Biochemist: The target is a DUF4352 domain-containing protein from Methanothrix, and the binder is a nanobody, numbered sequentially along its chain.

Target: MCTGDGISKKKIGYSEPAPGKIYLLIPVTVENQGYEEFPLSPYQFKLTVDKVKYDSAALSYTMSQAGLVPLESVELQDGGKISGYISFEVPASTTDYELSYDTWAWEDYDVKLRKC

Starting nanobody: QVQLQESGGGLVQPGGSLRLSCAASGRTSSIKVWSWFRQAPGKEREFVATANASSDRTFYADSVQGRFTVSRDNAKNTVYLQMNSLKPEDTAVYYCAISESRYNFANPNYWGQGTQVTVSS

Where do they meet?

Structural biologist: All structures and outcomes here are computed predictions, with nothing measured. The site includes the target's Tyr43 and Gln44, neighbouring loops and strands, and a helix at Ser60 to Thr62. The nanobody covers it with CDR2, CDR3 and framework residues.

Biochemist: Do R102H, Y103P and A106L together, all in CDR3, reduce affinity?

Structural biologist: Yes, they reduce predicted affinity. Originally, binder Arg102 grazes target Trp106, binder Tyr103 rests on target Pro39, and binder Ala106 lies against target Ser41 and Tyr43. The variant cannot be placed reliably, and no single replacement can be blamed. The starting design stays.

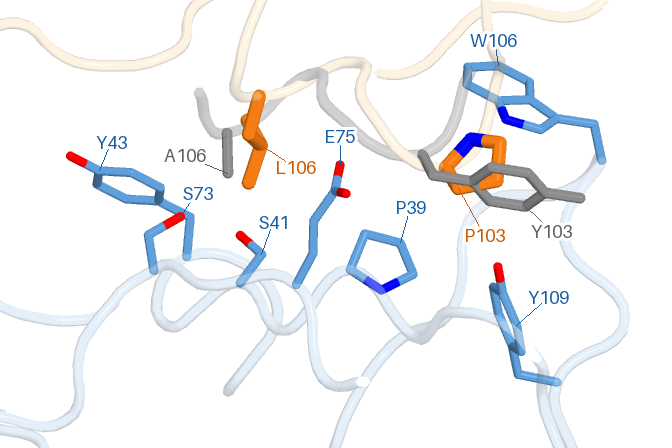
Y103P and A106L near target Pro39, Ser41 and Tyr43, with old side chains gray, new ones orange and target residues blue. The close-ups each come from a single predicted structure, whose polar contacts are dashed; a bond that most other predictions lack is treated as absent in the text.

Biochemist: Does F59Y, in CDR2, bind less or more avidly than the starting design?

Structural biologist: More avidly, by prediction, so it carries forward. Binder Phe59 contacts target Gln44, Asp102 and Ala105. Tyrosine stays against Gln44 and Asp102 and adds hydrogen bonds to target Lys46 and Asp102. Its hydroxyl probably suits this charged patch, outweighing lost packing on Ala105 and between binder Glu44 and target Ser60.

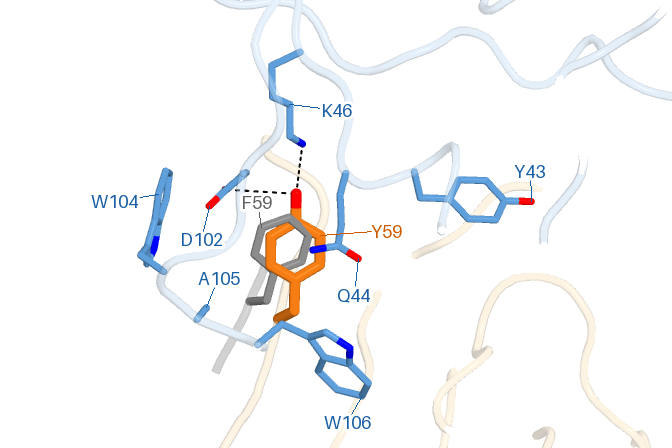
F59Y near target Gln44, Lys46 and Asp102.

Biochemist: Does Y59Q improve or worsen binding?

Structural biologist: It greatly worsens predicted binding, so Tyr59 stays. No dependable pose emerges. Glutamine can form hydrogen bonds, but presumably cannot replace the ring lying against target Gln44 and Asp102.

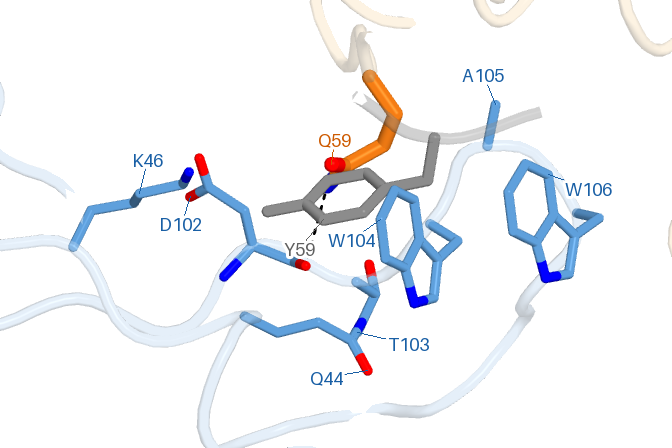
Y59Q beside target Gln44, Lys46 and Asp102.

Biochemist: Does binding get worse or better with T50F and Y59A in CDR2, plus F105I in CDR3?

Structural biologist: Much worse, the prediction says, and all are dropped. Beforehand, binder Thr50 has no stable contact, while binder Phe105 meets target Ser41, Gln44 and Trp106. Removing the rings at binder positions 59 and 105 could be costly, but the variant's placement is uncertain and the effects are inseparable.

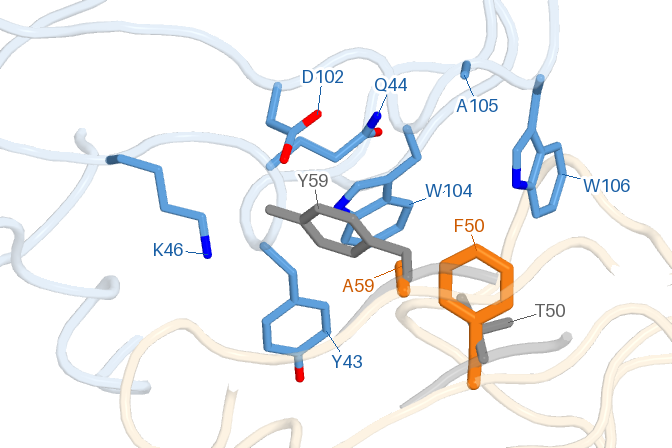
Y59A and T50F near target Tyr43, Gln44 and Asp102.

Biochemist: Does R102Y alone reduce affinity?

Structural biologist: Yes, computed affinity falls sharply, so arginine remains. Binder Arg102 has no persistent target contact in the best design so far, and the variant has no reliable pose. The contacts do not explain this loss.

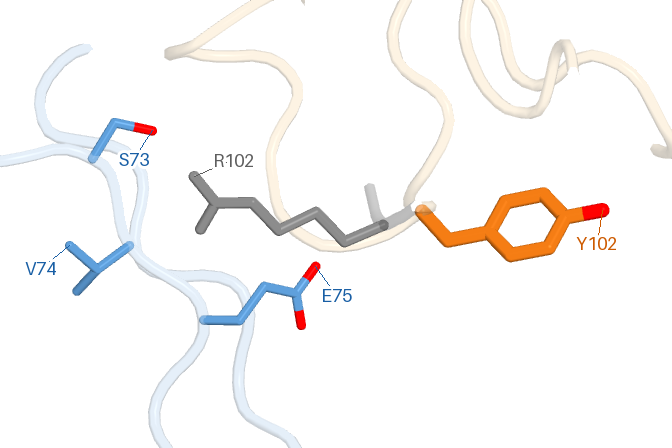
R102Y laid onto the earlier design's pose, near target Ser73, Val74 and Glu75.

Biochemist: Does A106Y bind less or more avidly than the best design so far?

Structural biologist: Far less avidly, as modelled, and it is discarded. Binder Ala106 sits against target Tyr43, whereas the tyrosine variant finds no convincing fit. There may be too little room for a ring.

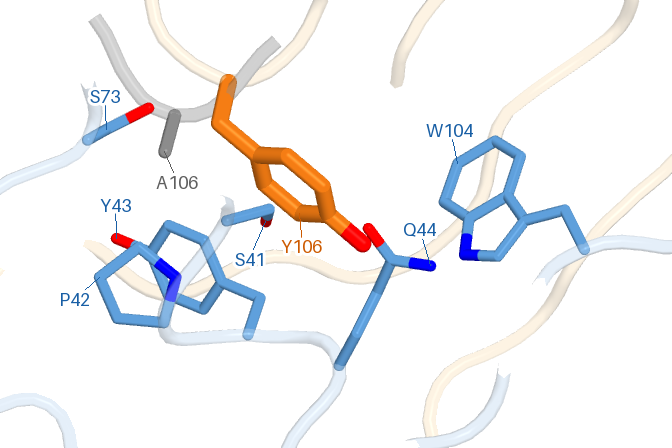
A106Y beside target Ser41, Tyr43 and Ser73.

Biochemist: Can you tell me whether Y103A improves or worsens binding?

Structural biologist: It worsens expected binding, so tyrosine stays. Binder Tyr103 lies against target Pro39 and Trp106, both good partners for an aromatic ring. Alanine probably cannot span that surface, though its design has no trustworthy pose to inspect.

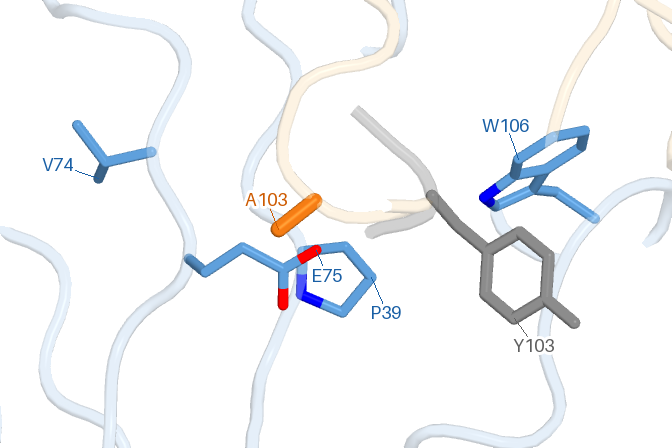
Y103A laid onto the earlier design's pose, near target Pro39 and Trp106.

Biochemist: Is binding worse or better with Y59K?

Structural biologist: Much worse in the prediction, with no settled pose, and Tyr59 is kept. Lysine might seem a partner for target Asp102, but it lacks the ring and could put positive charge near target Lys46.

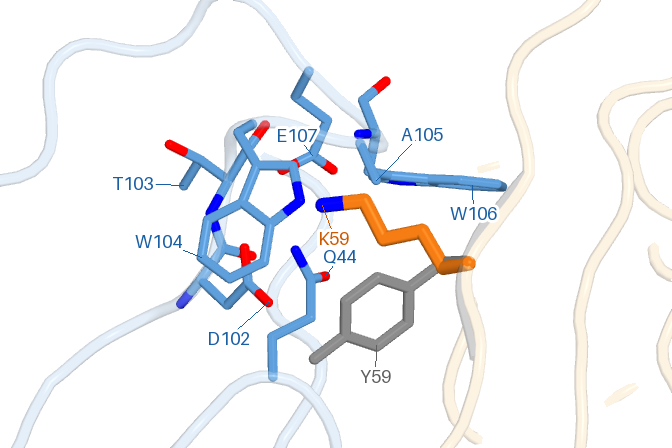
Y59K laid onto the earlier design's pose, near target Gln44 and Asp102.

Biochemist: Does N104Q, in CDR3, reduce affinity?

Structural biologist: No, it raises predicted affinity and joins F59Y in the best design so far. Binder Asn104 has no lasting contact in the preceding design. Glutamine hydrogen-bonds to the backbone of target Val74 and leans on target Glu75. Its extra methylene apparently brings the amide within reach of that strand.

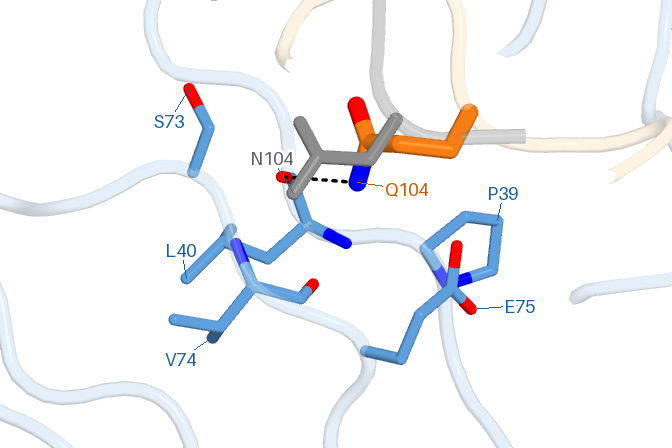
N104Q beside target Leu40, Val74 and Glu75.

Biochemist: Does the CDR3 replacement N107R make it bind less or more avidly?

Structural biologist: Far less avidly, by computation, so this design is set aside. Binder Asn107 only brushes target Ser73, and the arginine variant cannot be positioned with confidence. That faint contact offers little explanation.

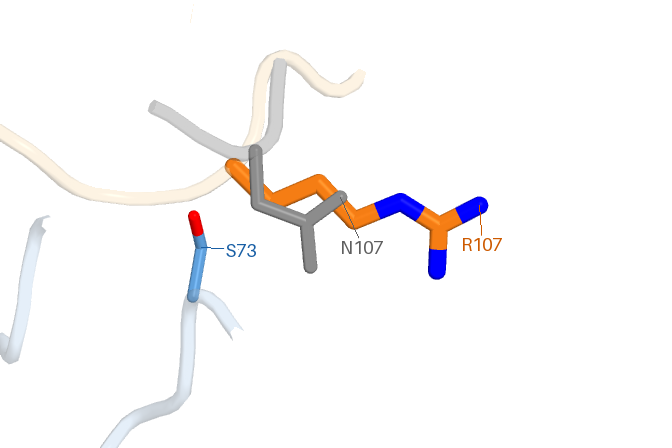
N107R laid onto the earlier design's pose, near target Ser73.

Biochemist: Does N52I, in CDR2, improve or worsen binding?

Structural biologist: It severely worsens modelled binding, and asparagine stays. Binder Asn52 has no consistent target partner at this stage, and the variant lacks a clear pose, so the contacts leave the cause open.

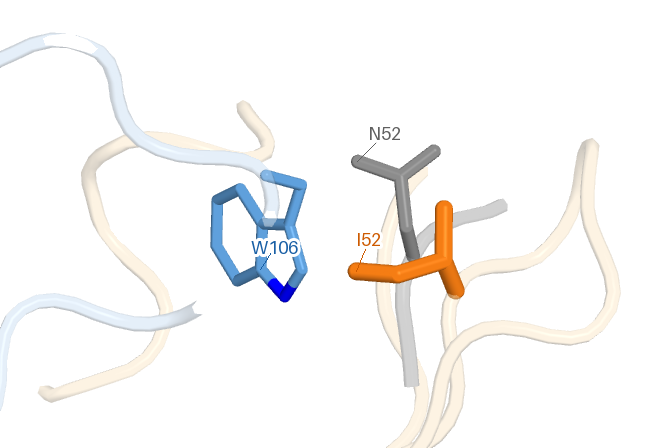
N52I near target Trp106.

Biochemist: Does binding get worse or better with R57T, Y59W and A106V?

Structural biologist: Much worse, by prediction, and none is kept. In CDR2, binder Arg57 rests on target Trp104, hydrogen-bonds to the backbone of target Ala105 and forms a salt bridge with target Glu107. Short, neutral threonine cannot make that bridge, while the other replacements add bulk at existing contacts. Any could contribute, and no reliable pose distinguishes them.

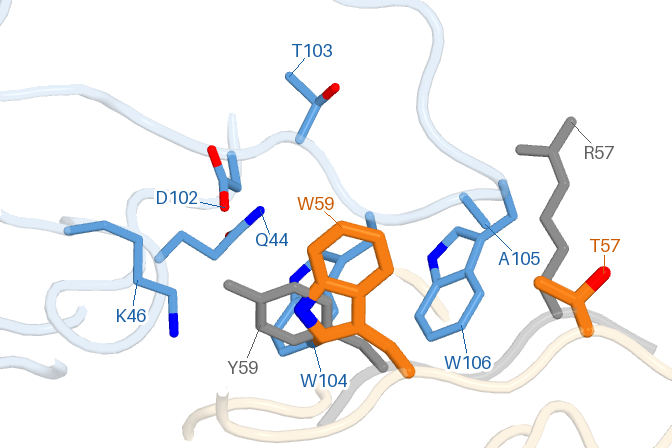
Y59W and R57T near target Asp102, Trp104 and Ala105.

Biochemist: Do R57K, A106G and N107R together reduce affinity?

Structural biologist: No, they raise computed affinity, and all carry forward. Binder Lys57 preserves arginine's interactions, including the bridge to target Glu107, and adds packing against target Ala105. Binder Gly106 trades alanine's contact with target Ser41 and Tyr43 for a backbone hydrogen bond to target Ser73, against which binder Arg107 now settles. Since N107R alone does badly, context matters. Perhaps glycine lets the loop accommodate arginine, but no replacement earns separate credit.

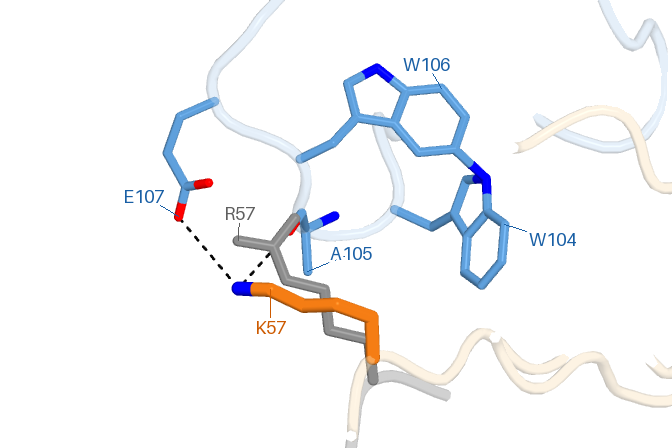
R57K beside target Trp104, Ala105 and Glu107.

Biochemist: With N52S, Y59F and Q104N, does it bind less or more avidly than the best design so far?

Structural biologist: Far less avidly, as predicted, so all are dropped. Binder Asn52 by now touches target Trp104, and serine loses that contact. Binder Gln104 hydrogen-bonds to target Glu75 and the backbones of target Leu40 and Val74, while asparagine holds none of these. At binder position 59, either ring contacts target Gln44, Asp102 and Trp104, with tyrosine's earlier hydrogen bonds already absent. The shortened side chains look responsible, though neither is isolated.

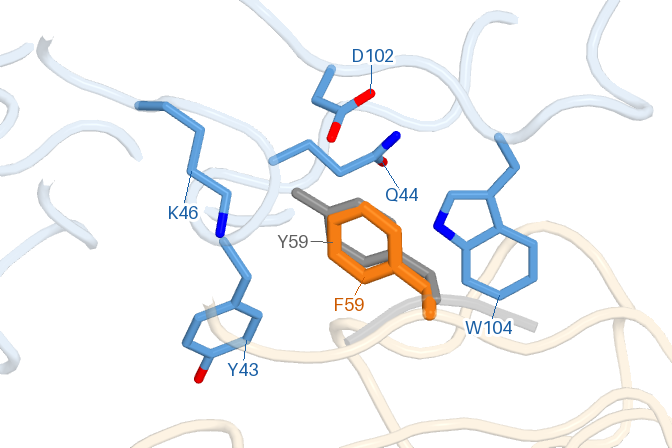
Y59F near target Gln44, Asp102 and Trp104.

Biochemist: Does F105M improve or worsen binding?

Structural biologist: It greatly worsens expected binding, so phenylalanine remains. Binder Phe105 nestles among target Ser41, Tyr43, Gln44 and Trp104, while the methionine design has no secure placement. A flexible hydrophobic chain seems a poor substitute for a flat ring between aromatic neighbours.

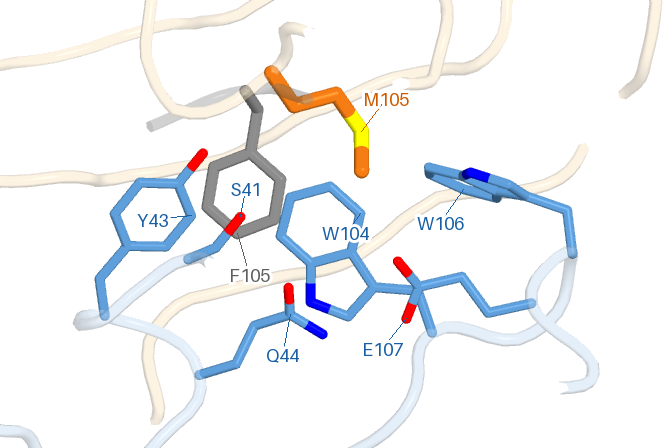
F105M among target Ser41, Tyr43, Gln44 and Trp104.

Biochemist: Is binding worse or better with A51L and Y59H in CDR2, plus Y103V?

Structural biologist: Much worse, as computed, and none is retained. Binder Leu51 loses alanine's glancing contact with target Trp104. Binder His59 meets target Trp104 and Trp106 but leaves Gln44 and Asp102. Binder Val103 keeps target Pro39 and gains Glu75, but loses both tryptophans, including a backbone hydrogen bond to Trp104. Elsewhere, binder Phe47 gains contact with target Trp104, and binder Gln104 loses its bonds to the target backbone, suggesting a wider shift.

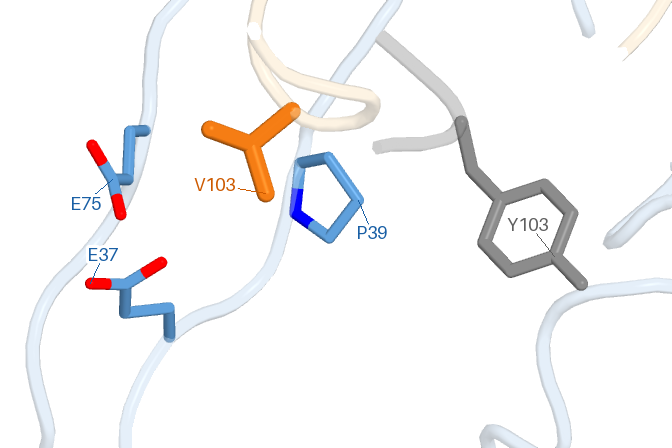
Y103V near target Pro39 and Glu75, with the old binder laid onto the new pose.

Biochemist: Does G106T reduce affinity?

Structural biologist: Yes, predicted affinity drops steeply, so glycine stays. Threonine merely skims target Ser73, without glycine's backbone hydrogen bond, and binder Gln104 loses its bonds to target Leu40 and Val74. A branched side chain may push this part of CDR3 out of position.

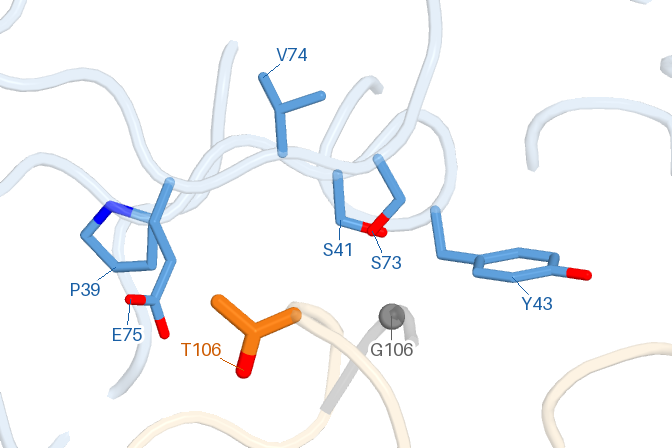
G106T near target Tyr43, Ser73 and Val74.

Biochemist: Does G106P bind less or more avidly?

Structural biologist: Far less avidly, as modelled, with no credible pose, and it is rejected. Proline restricts the backbone and lacks an amide hydrogen, either of which might disrupt the bond binder Gly106 makes to target Ser73.

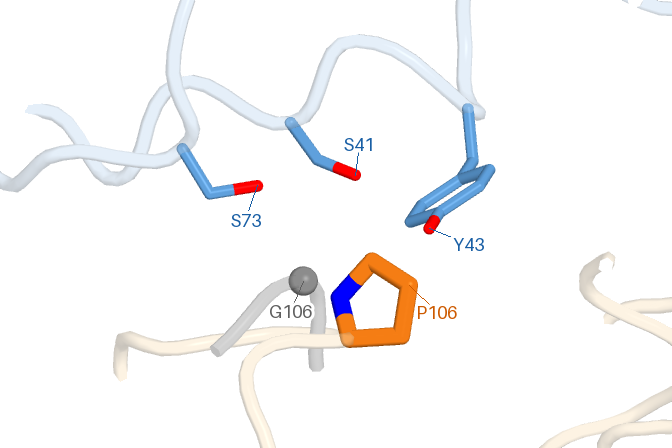
G106P beside target Ser41, Tyr43 and Ser73.

Biochemist: Which design is best overall?

Structural biologist: The one carrying R57K, F59Y, N104Q, A106G and N107R. It is predicted to bind far better than the start, with a confidently modelled interface.

Final nanobody: QVQLQESGGGLVQPGGSLRLSCAASGRTSSIKVWSWFRQAPGKEREFVATANASSDKTYYADSVQGRFTVSRDNAKNTVYLQMNSLKPEDTAVYYCAISESRYQFGRPNYWGQGTQVTVSS

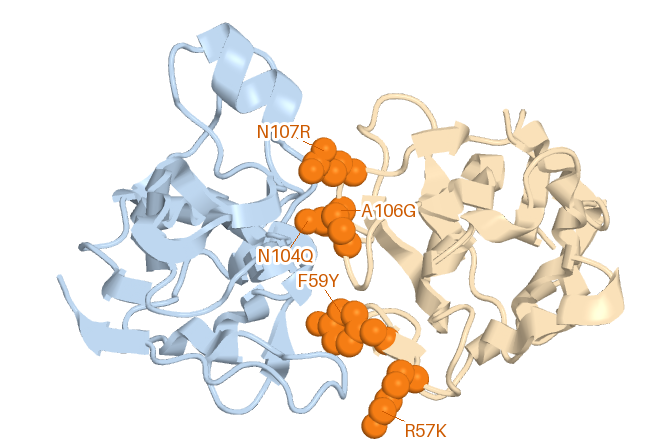
The whole final complex, with the target pale blue, the binder pale orange and side chains that differ from the start as orange spheres.

Biochemist: What does this target want from a binder?

Structural biologist: The predictions favor binder Tyr59, Tyr103 and Phe105 as aromatic cover for the surface around target Pro39, Tyr43, Gln44 and Trp104. They also favor glutamine at binder position 104, long enough to reach the target backbone, and a small residue at 106. The preferred combination places binder Gly106 and Arg107 at target Ser73, with the positive charge of binder Lys57 facing target Glu107.

The framework contributes too, although no replacement probes it. Binder Phe37 and Phe47 lie against target Tyr43, binder Glu44 hydrogen-bonds to the target's Ser60 to Thr62 helix, binder Asp62 pairs with target Lys46, and binder Ser63 bonds to target Asp55.

The predictions argue against removing the binder's rings at 59, 103 or 105, putting bulk, branching or proline at 106, or introducing Arg107 alone. They also disfavor R102Y and N52I, so a binder position without a steady target contact is not necessarily free to change.